# Reshaping a nanobody against a PagR family repressor

A tyrosine near the end of a helix, offering both an aromatic ring and a hydroxyl, is the most distinctive residue at this site. Around it lie hydrophobic side chains, a short loop and a scattering of charges. The target is a PagR family transcriptional repressor from Bacillota, possibly just one domain of it, and the binder is a 119-residue nanobody. Every structure and every effect on binding described here is calculated, not measured.

Target sequence: MENIKMNNLNDDELYVVNLAERLKAVSHPARLCIVKKLYINGECNVSYFTGCMDVSQSGISQHLSKLKDLGIVTARKQGTESYYSLVDENIIRLVKTFFTEGKDE

Starting nanobody: QVKLQESGGGLVQPGGSLRLSCASSVPISSFNRMGWYRQAPGKQRELVAGINDVGITNYADSVKGRFTISRDDAKNTVFLQMNSLTTEDTAVYYCNARLIRRRELSQYWGQGTQVTVSS

Modelled complex:
Amino acid sequence: MENIKMNNLNDDELYVVNLAERLKAVSHPARLCIVKKLYINGECNVSYFTGCMDVSQSGISQHLSKLKDLGIVTARKQGTESYYSLVDENIIRLVKTFFTEGKDE
Amino acid sequence: QVKLQESGGGLVQPGGSLRLSCASSVPISSFNRMGWYRQAPGKQRELVAGINDVGITNYADSVKGRFTISRDDAKNTVFLQMNSLTTEDTAVYYCNARLIRRRELSQYWGQGTQVTVSS
Repeated sequence: MENIKMNNLNDDELYVVNLAERLKAVSHPARLCIVKKLYINGECNVSYFTGCMDVSQSGISQHLSKLKDLGIVTARKQGTESYYSLVDENIIRLVKTFFTEGKDE
Repeated sequence: QVKLQESGGGLVQPGGSLRLSCASSVPISSFNRMGWYRQAPGKQRELVAGINDVGITNYADSVKGRFTISRDDAKNTVFLQMNSLTTEDTAVYYCNARLIRRRELSQYWGQGTQVTVSS
């Protein structure tokens, strides 16, 4: 099995590949709900996400792990809680574009 | 060299109002989000209110309907209007600003301003 090599991509090609990976990661309804909530609230603990698309707590943890591994979110600990924040500028721009409705928002 | 300076704290009677200000040494339009946190003695610091770069706000349940966060980009200042204060609102209030650059989150904190709700 042969994987596509990413060596020697120019800057425009690297941008496309990286953006496609980010878009794929957030295309799942639960992960999109998670990133929307983070955009609106700035920082959320794990319990805040248990209402996202009726996904179990273990499912939420798996989605957060995927987003964190891709650098879309970051986590900090406070006591026994983990708090998550969006840090991917492209995903922030995407959520801002799709989930803001002008000045009435 | 980001510096945040809170003002407007003090002593107020229950049911009273206070307005907190947070002045920034840099344009507040450069931040992705600003907000207010508070910490009462013996408790963890908690979010009170936040406002992002497009003006979307969020509030802790305990202050919703009583507190209003706002921003004035021309004055480089974020405000917290606090109405219908109770003794449970007594805390040090901290201004916070968040900046995201190259997928790194930077946070900046003010020194805090004391709010005391007491007769």

Numbering runs sequentially along each chain and follows no antibody scheme. All mutations are in the nanobody, and each design is built on and compared with the current lead, initially the starting sequence.

## 1. I100K and R102I

Both mutations fall in CDR3, where Ile100 rests against the target's Val87 and Ile92, and Arg102 hydrogen bonds through its backbone to the target's Glu89. Predicted binding is much weaker, and the pair is dropped.

No reliable pose emerges. Putting a charge on a hydrophobic patch is a plausible cause, but the two changes cannot be separated.

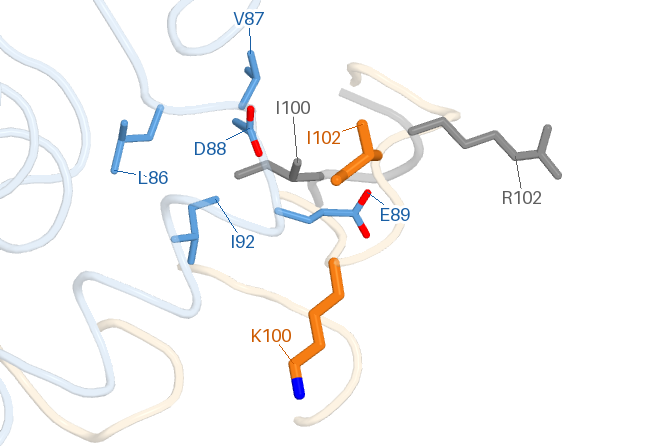
I100K and R102I are overlaid on the earlier pose near Val87, Glu89 and Ile92, with old side chains gray, new ones orange and target residues blue. In every panel, a dashed line is a polar contact in that particular model; the text counts only contacts that most of the models share.

## 2. I100F and R103S

Ile100, on the same patch, becomes aromatic, while serine replaces Arg103, which forms a salt bridge with the target's Asp88 but also sits near its Arg22. The combination is computed to be strongly unfavorable and is discarded.

The binding mode is again uncertain. The ring may be too bulky, the salt bridge may be missed, or both.

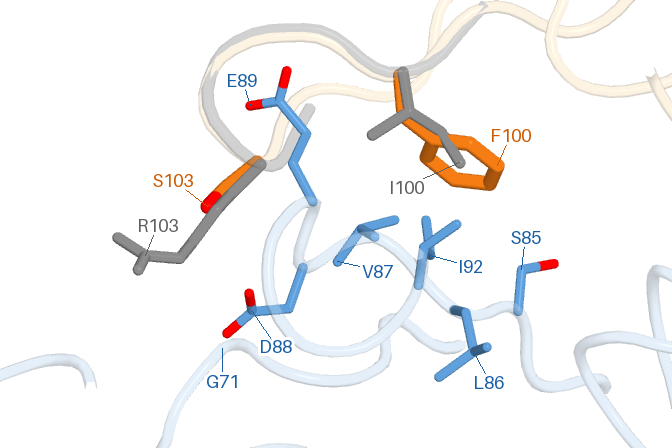
I100F and R103S are superimposed on the earlier pose beside target Val87, Asp88 and Ile92.

## 3. R98Q

Arg98 in CDR3 makes a salt bridge to the target's Glu43 and a hydrogen bond to its Ser85. With glutamine here, predicted affinity is essentially unchanged, so the lead keeps its arginine.

Gln98 finds no consistent partner, which suggests that the arginine's attractive-looking contacts bring little net benefit.

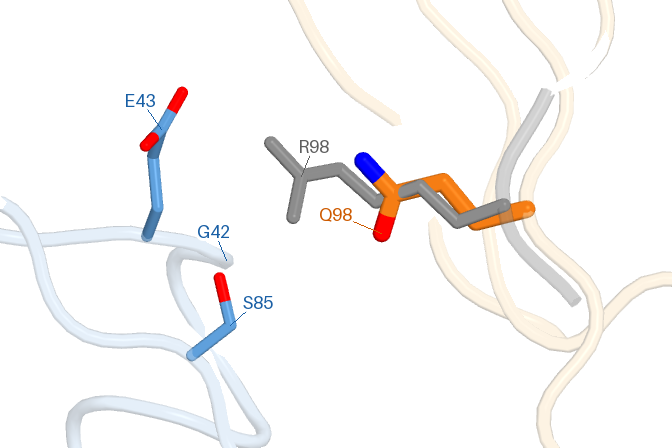
R98Q is shown with target Gly42, Glu43 and Ser85.

## 4. N52P, N58I and R103G

In CDR2, Asn52 grazes the target's Tyr39, and Asn58 lies against the target's Asn41 and hydrogen bonds to its backbone. The third mutation removes Arg103, the partner of target Asp88. Predicted affinity falls sharply, and none of the three is kept.

There is no trustworthy pose to inspect. Several polar groups disappear and proline constrains the backbone, so no single culprit can be named.

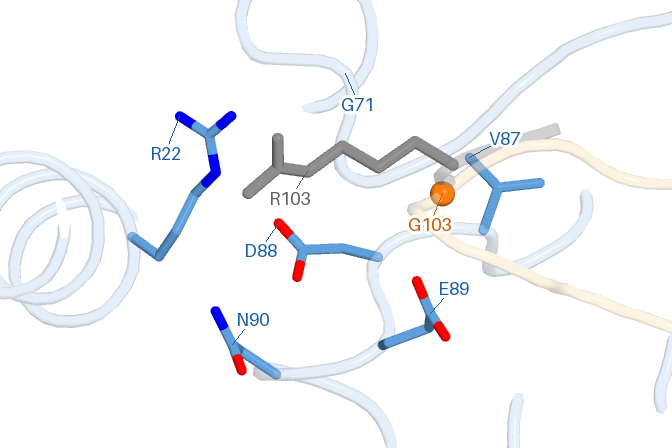
R103G is laid onto the earlier pose near target Arg22, Asp88 and Glu89.

## 5. R101N

Arg101 in CDR3 only brushes the target's Glu89. Exchanging it for asparagine is computed to be unfavorable, and the arginine stays.

The complex cannot be placed with confidence. So light a contact does not explain the loss, though loop shape or longer-range charge attraction might.

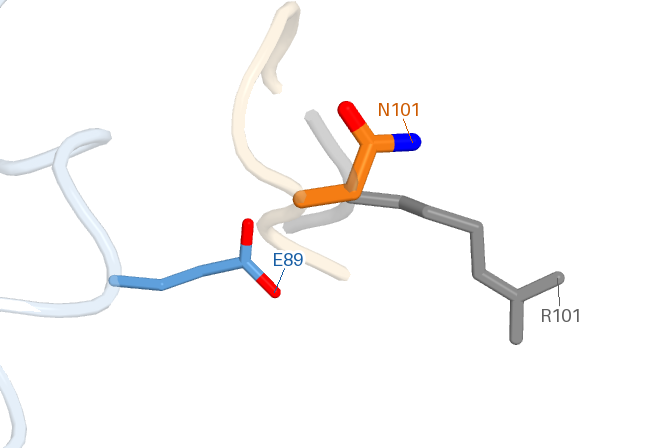
R101N is overlaid on the earlier pose next to target Glu89.

## 6. V54M

Val54 in CDR2 leans on the target's Lys96, and methionine offers a longer, more flexible side chain. Predicted binding is weaker, leaving the lead as it is.

No dependable pose results. One possibility is that the extra length keeps CDR2 from settling against the target.

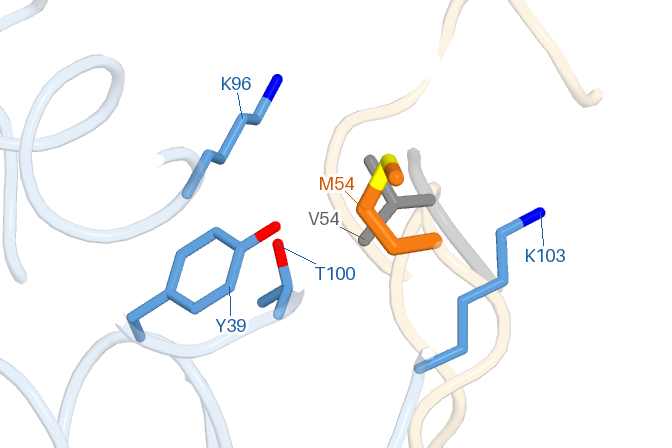
V54M appears with target Tyr39, Lys96 and Thr100.

## 7. R33F and V54G

Arg33 in CDR1 hydrogen bonds to the backbone of the target's Tyr39 and Ile40 and lies over its Asn41 and Gly42. It becomes phenylalanine, while Val54, against target Lys96, loses its side chain. Predicted affinity rises, and this design becomes the current lead.

Phe33 covers the same Asn41 and Gly42 without the hydrogen bonds, and CDR2 reorganizes around the target's Tyr39. The Gly54 backbone and Asp53 both hydrogen bond to that residue, while Asn52 packs against it and bonds to its backbone. In exchange, the nanobody loses the Asp53 salt bridge to Lys96 and the hydrogen bonds from Asn58 to Asn41 and from framework Gln44 to Gln78. Glycine probably lets the loop approach the tyrosine, though the gain belongs to the pair.

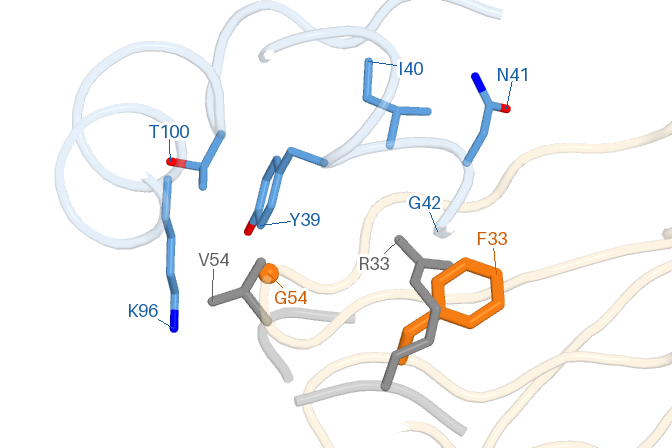
R33F and V54G are shown with target Tyr39, Ile40, Asn41, Gly42 and Lys96.

## 8. R103T

In the current lead, Arg103 packs against the target's Val87 and Arg22, despite sharing the latter's charge. Threonine gives weaker predicted binding and is not adopted.

Thr103 makes only glancing contact with Val87. Relieving the repulsion is evidently not enough; lost packing or a β-branched residue's effect on the loop may offset it.

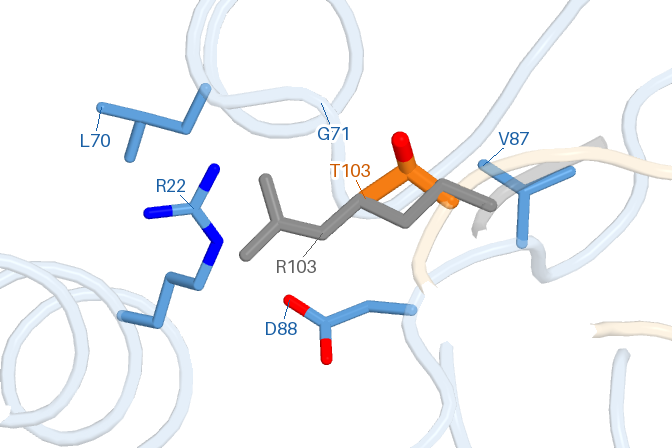
R103T is drawn beside target Arg22, Val87 and Asp88.

## 9. I100V, R102D and R103G

Three CDR3 residues change: Ile100 on the target's Val87 and Ile92, Arg102 with its backbone bond to target Glu89, and Arg103 against target Arg22 and Val87. Together they are computed to be favorable, and all three carry forward.

Val100 preserves the hydrophobic contact, and Asp102 keeps the backbone bond, although its charge now sits near that of Glu89. Gly103 just skims Val87 and Glu89, and the nanobody's Gln44 regains its bond to Gln78. Glycine may remove the repulsion while allowing a loop shape that threonine does not, but its contribution is not isolated.

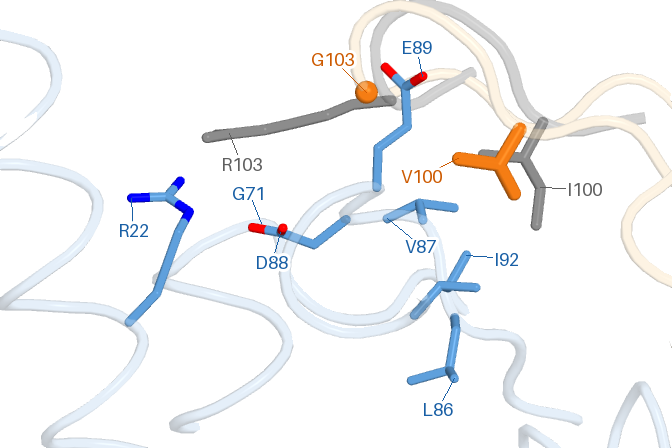
I100V and R103G are shown with target Arg22, Val87, Glu89 and Ile92.

## 10. R98Q

Glutamine is tried again at Arg98, which still forms a salt bridge with the target's Glu43 and hydrogen bonds to its Ser85. Predicted binding is stronger, making this the current lead.

Gln98 now hydrogen bonds to the backbone of Glu43. The nanobody's Leu105 packs against Glu43 and Ser85, and its Asn58 against Ile40, while its Tyr37 and Gln44 lose their bonds to Glu43 and Gln78. The shorter side chain seems to make room for neighbors. Since it made no difference in design 3, the benefit apparently depends on the intervening mutations.

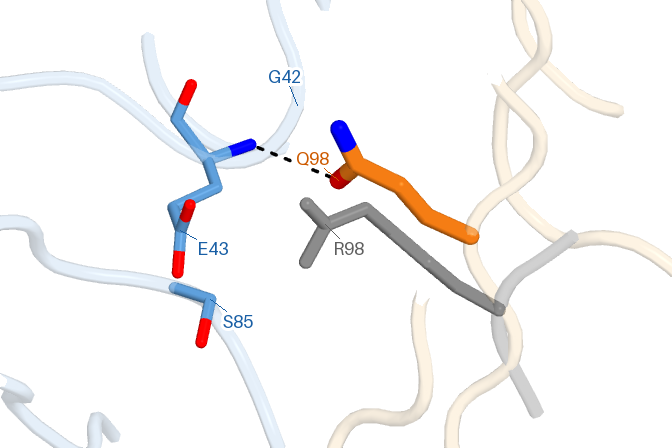
R98Q is seen alongside target Gly42, Glu43 and Ser85.

## 11. G54H

Gly54, whose backbone hydrogen bonds to the target's Tyr39, becomes histidine. Predicted affinity drops steeply, so glycine remains.

His54 packs against the target's Lys96 and Thr100, but neither it nor Asp53 now bonds to Tyr39. A side chain here likely pushes CDR2 off the tyrosine, and the new packing does not compensate.

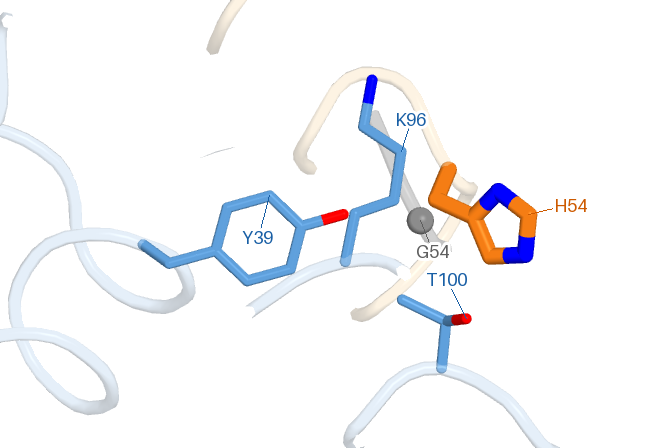
G54H is shown among target Tyr39, Lys96 and Thr100.

## 12. G54Y and G103D

Both introduced glycines are replaced: Gly54, bonded to the target's Tyr39, and Gly103, lightly touching its Val87 and Glu89. The result is computed to be highly unfavorable and is set aside.

Tyr54 lies on the target's Lys96 and Thr100, as histidine did, and the Asp53 salt bridge to Lys96 returns. Packing is lost from the nanobody's Ile56 to Thr100, Asn58 to Ile40 and Leu105 to Glu43. Asp103 hydrogen bonds with Glu89 but brings negative charge close to both Asp88 and Glu89. Design 11 suggests that bulk at position 54 could be enough to explain the loss.

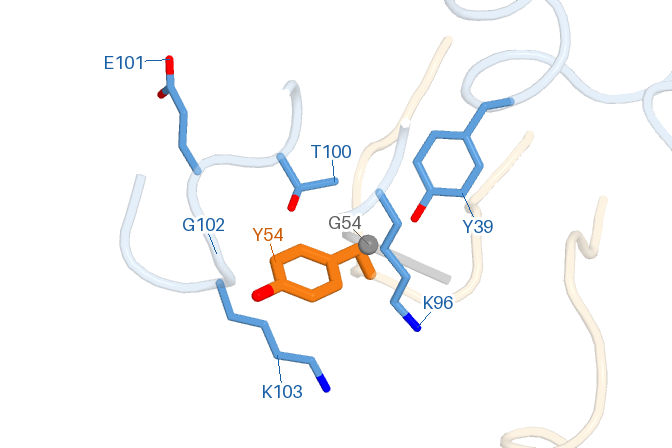
G54Y is drawn with target Tyr39, Lys96 and Thr100.

## 13. D102N

Asp102 bonds through its backbone to the target's Glu89 while carrying the same charge, which asparagine removes. Predicted binding holds about level, and the lead retains aspartate.

Asn102 keeps the backbone bond, though the nanobody's Asn58 no longer packs on Ile40. The neighboring negative charges appear to cost little.

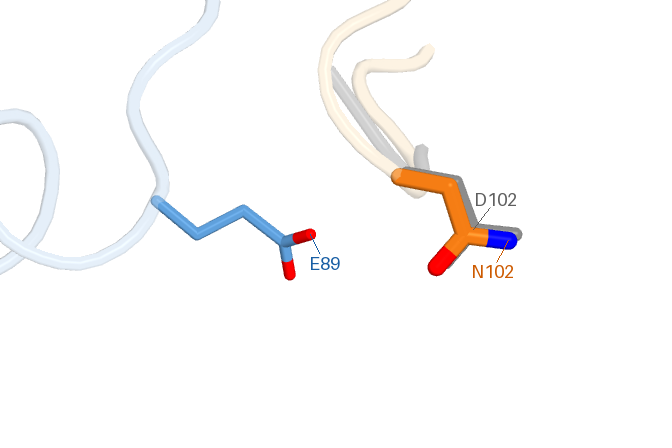
D102N is shown next to target Glu89.

## 14. V100N

Val100 sits on the target's Val87 and Ile92; asparagine is similar in size but polar. The swap makes predicted binding far weaker, and valine stays.

Asn100 still touches Ile92 and gains a hydrogen bond to the backbone of the target's Leu86, but leaves Val87. That bond probably cannot repay the cost of stripping water from an amide on a hydrophobic surface.

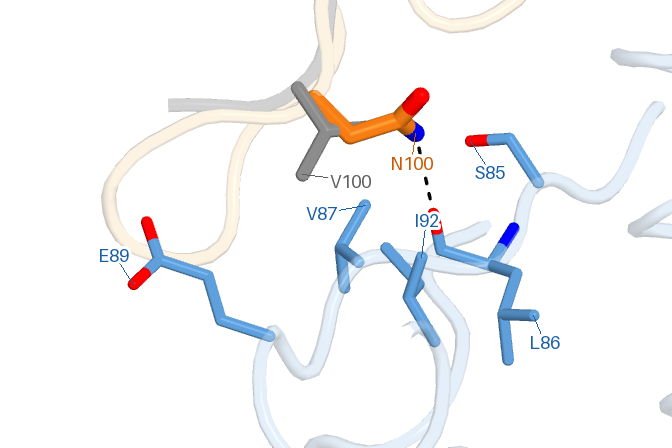
V100N appears with target Leu86, Val87 and Ile92.

## 15. I56S and L105Y

Ile56 in CDR2 packs against the target's Ile40 and Thr100, and Leu105 in CDR3 against its Glu43 and Ser85. With serine and tyrosine in their places, predicted affinity falls a long way, and neither is retained.

Ser56 only grazes the target's Ile40, Phe99 and Glu101, whereas Tyr105 keeps leucine's partners. The nanobody gains a salt bridge from Asp53 to Lys96 and a backbone bond from Gly103 to Glu89. Lost hydrophobic packing at position 56 is the likelier cause, though the tyrosine may contribute.

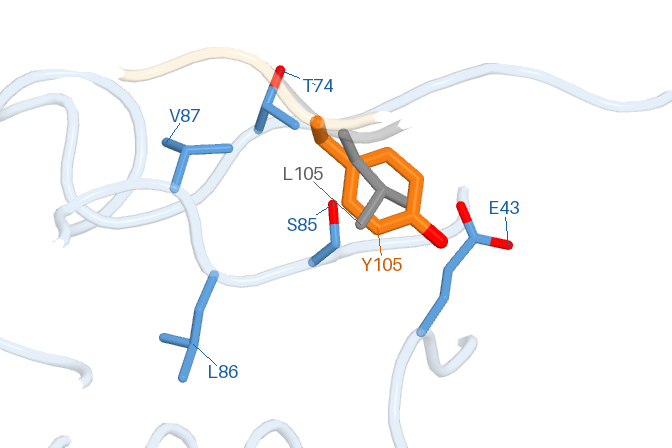
L105Y is shown with target Glu43, Thr74 and Ser85.

## 16. D102S

Serine replaces Asp102, the backbone partner of the target's Glu89. The change is computed to be roughly neutral, and the lead is unaltered.

Ser102 makes the same backbone bond, reinforcing the impression that the main chain matters most here.

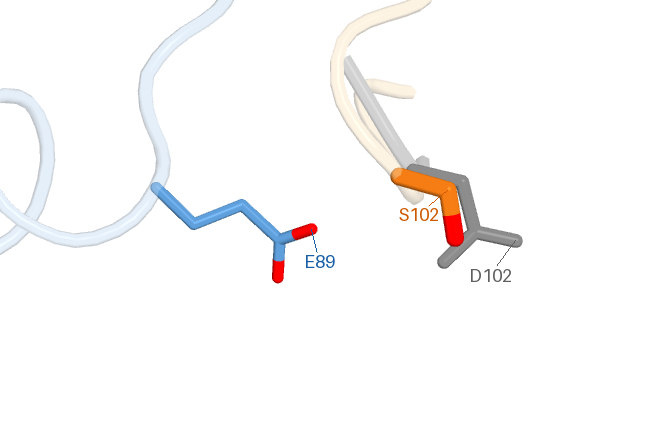
D102S is drawn beside target Glu89.

## The resulting nanobody

Design 10 is the best overall, carrying R33F, V54G, R98Q, I100V, R102D and R103G. Its predicted binding is much stronger than that of the starting nanobody, although the modelled interface is only moderately confident.

Final sequence: QVKLQESGGGLVQPGGSLRLSCASSVPISSFNFMGWYRQAPGKQRELVAGINDGGITNYADSVKGRFTISRDDAKNTVFLQMNSLTTEDTAVYYCNAQLVRDGELSQYWGQGTQVTVSS

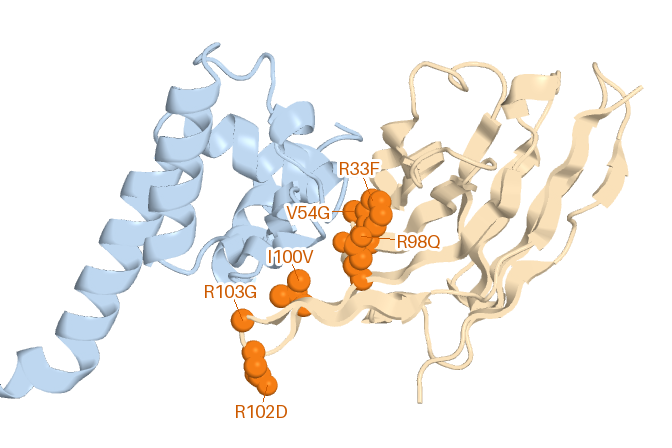
The final complex has the target in pale blue, the nanobody in pale orange and the side chains that differ from the start as orange spheres.

## What this target wants from a binder

The predictions favor a CDR2 that closes around the target's Tyr39, with hydrogen bonds from Asn52, Asp53 and the backbone of a glycine at position 54. Alongside, the nanobody's Phe33, Ile56 and Asn58 cover the target from Ile40 to Gly42. Hydrophobic bulk at 56 looks useful, although neither it nor Phe33 is tested alone.

In CDR3, they favor a compact aliphatic residue, valine or isoleucine, at position 100 against the target's Val87 and Ile92. Once the other mutations are in place, glutamine is preferred at 98, with Leu105 packing on the target's Glu43 and Ser85. Position 102 reaches the target's Glu89 through its backbone and accepts aspartate, asparagine or serine about equally. Arg101 appears worth keeping, and Gly103 is supported only as part of a combination.

The computed results argue against bulk at 54, polarity at 100, asparagine at 101 and threonine at 103. They also caution against chasing salt bridges: the nanobody gives up those to Lys96, Asp88 and Glu43 as its predicted affinity rises, apparently gaining more from close fit and backbone hydrogen bonds.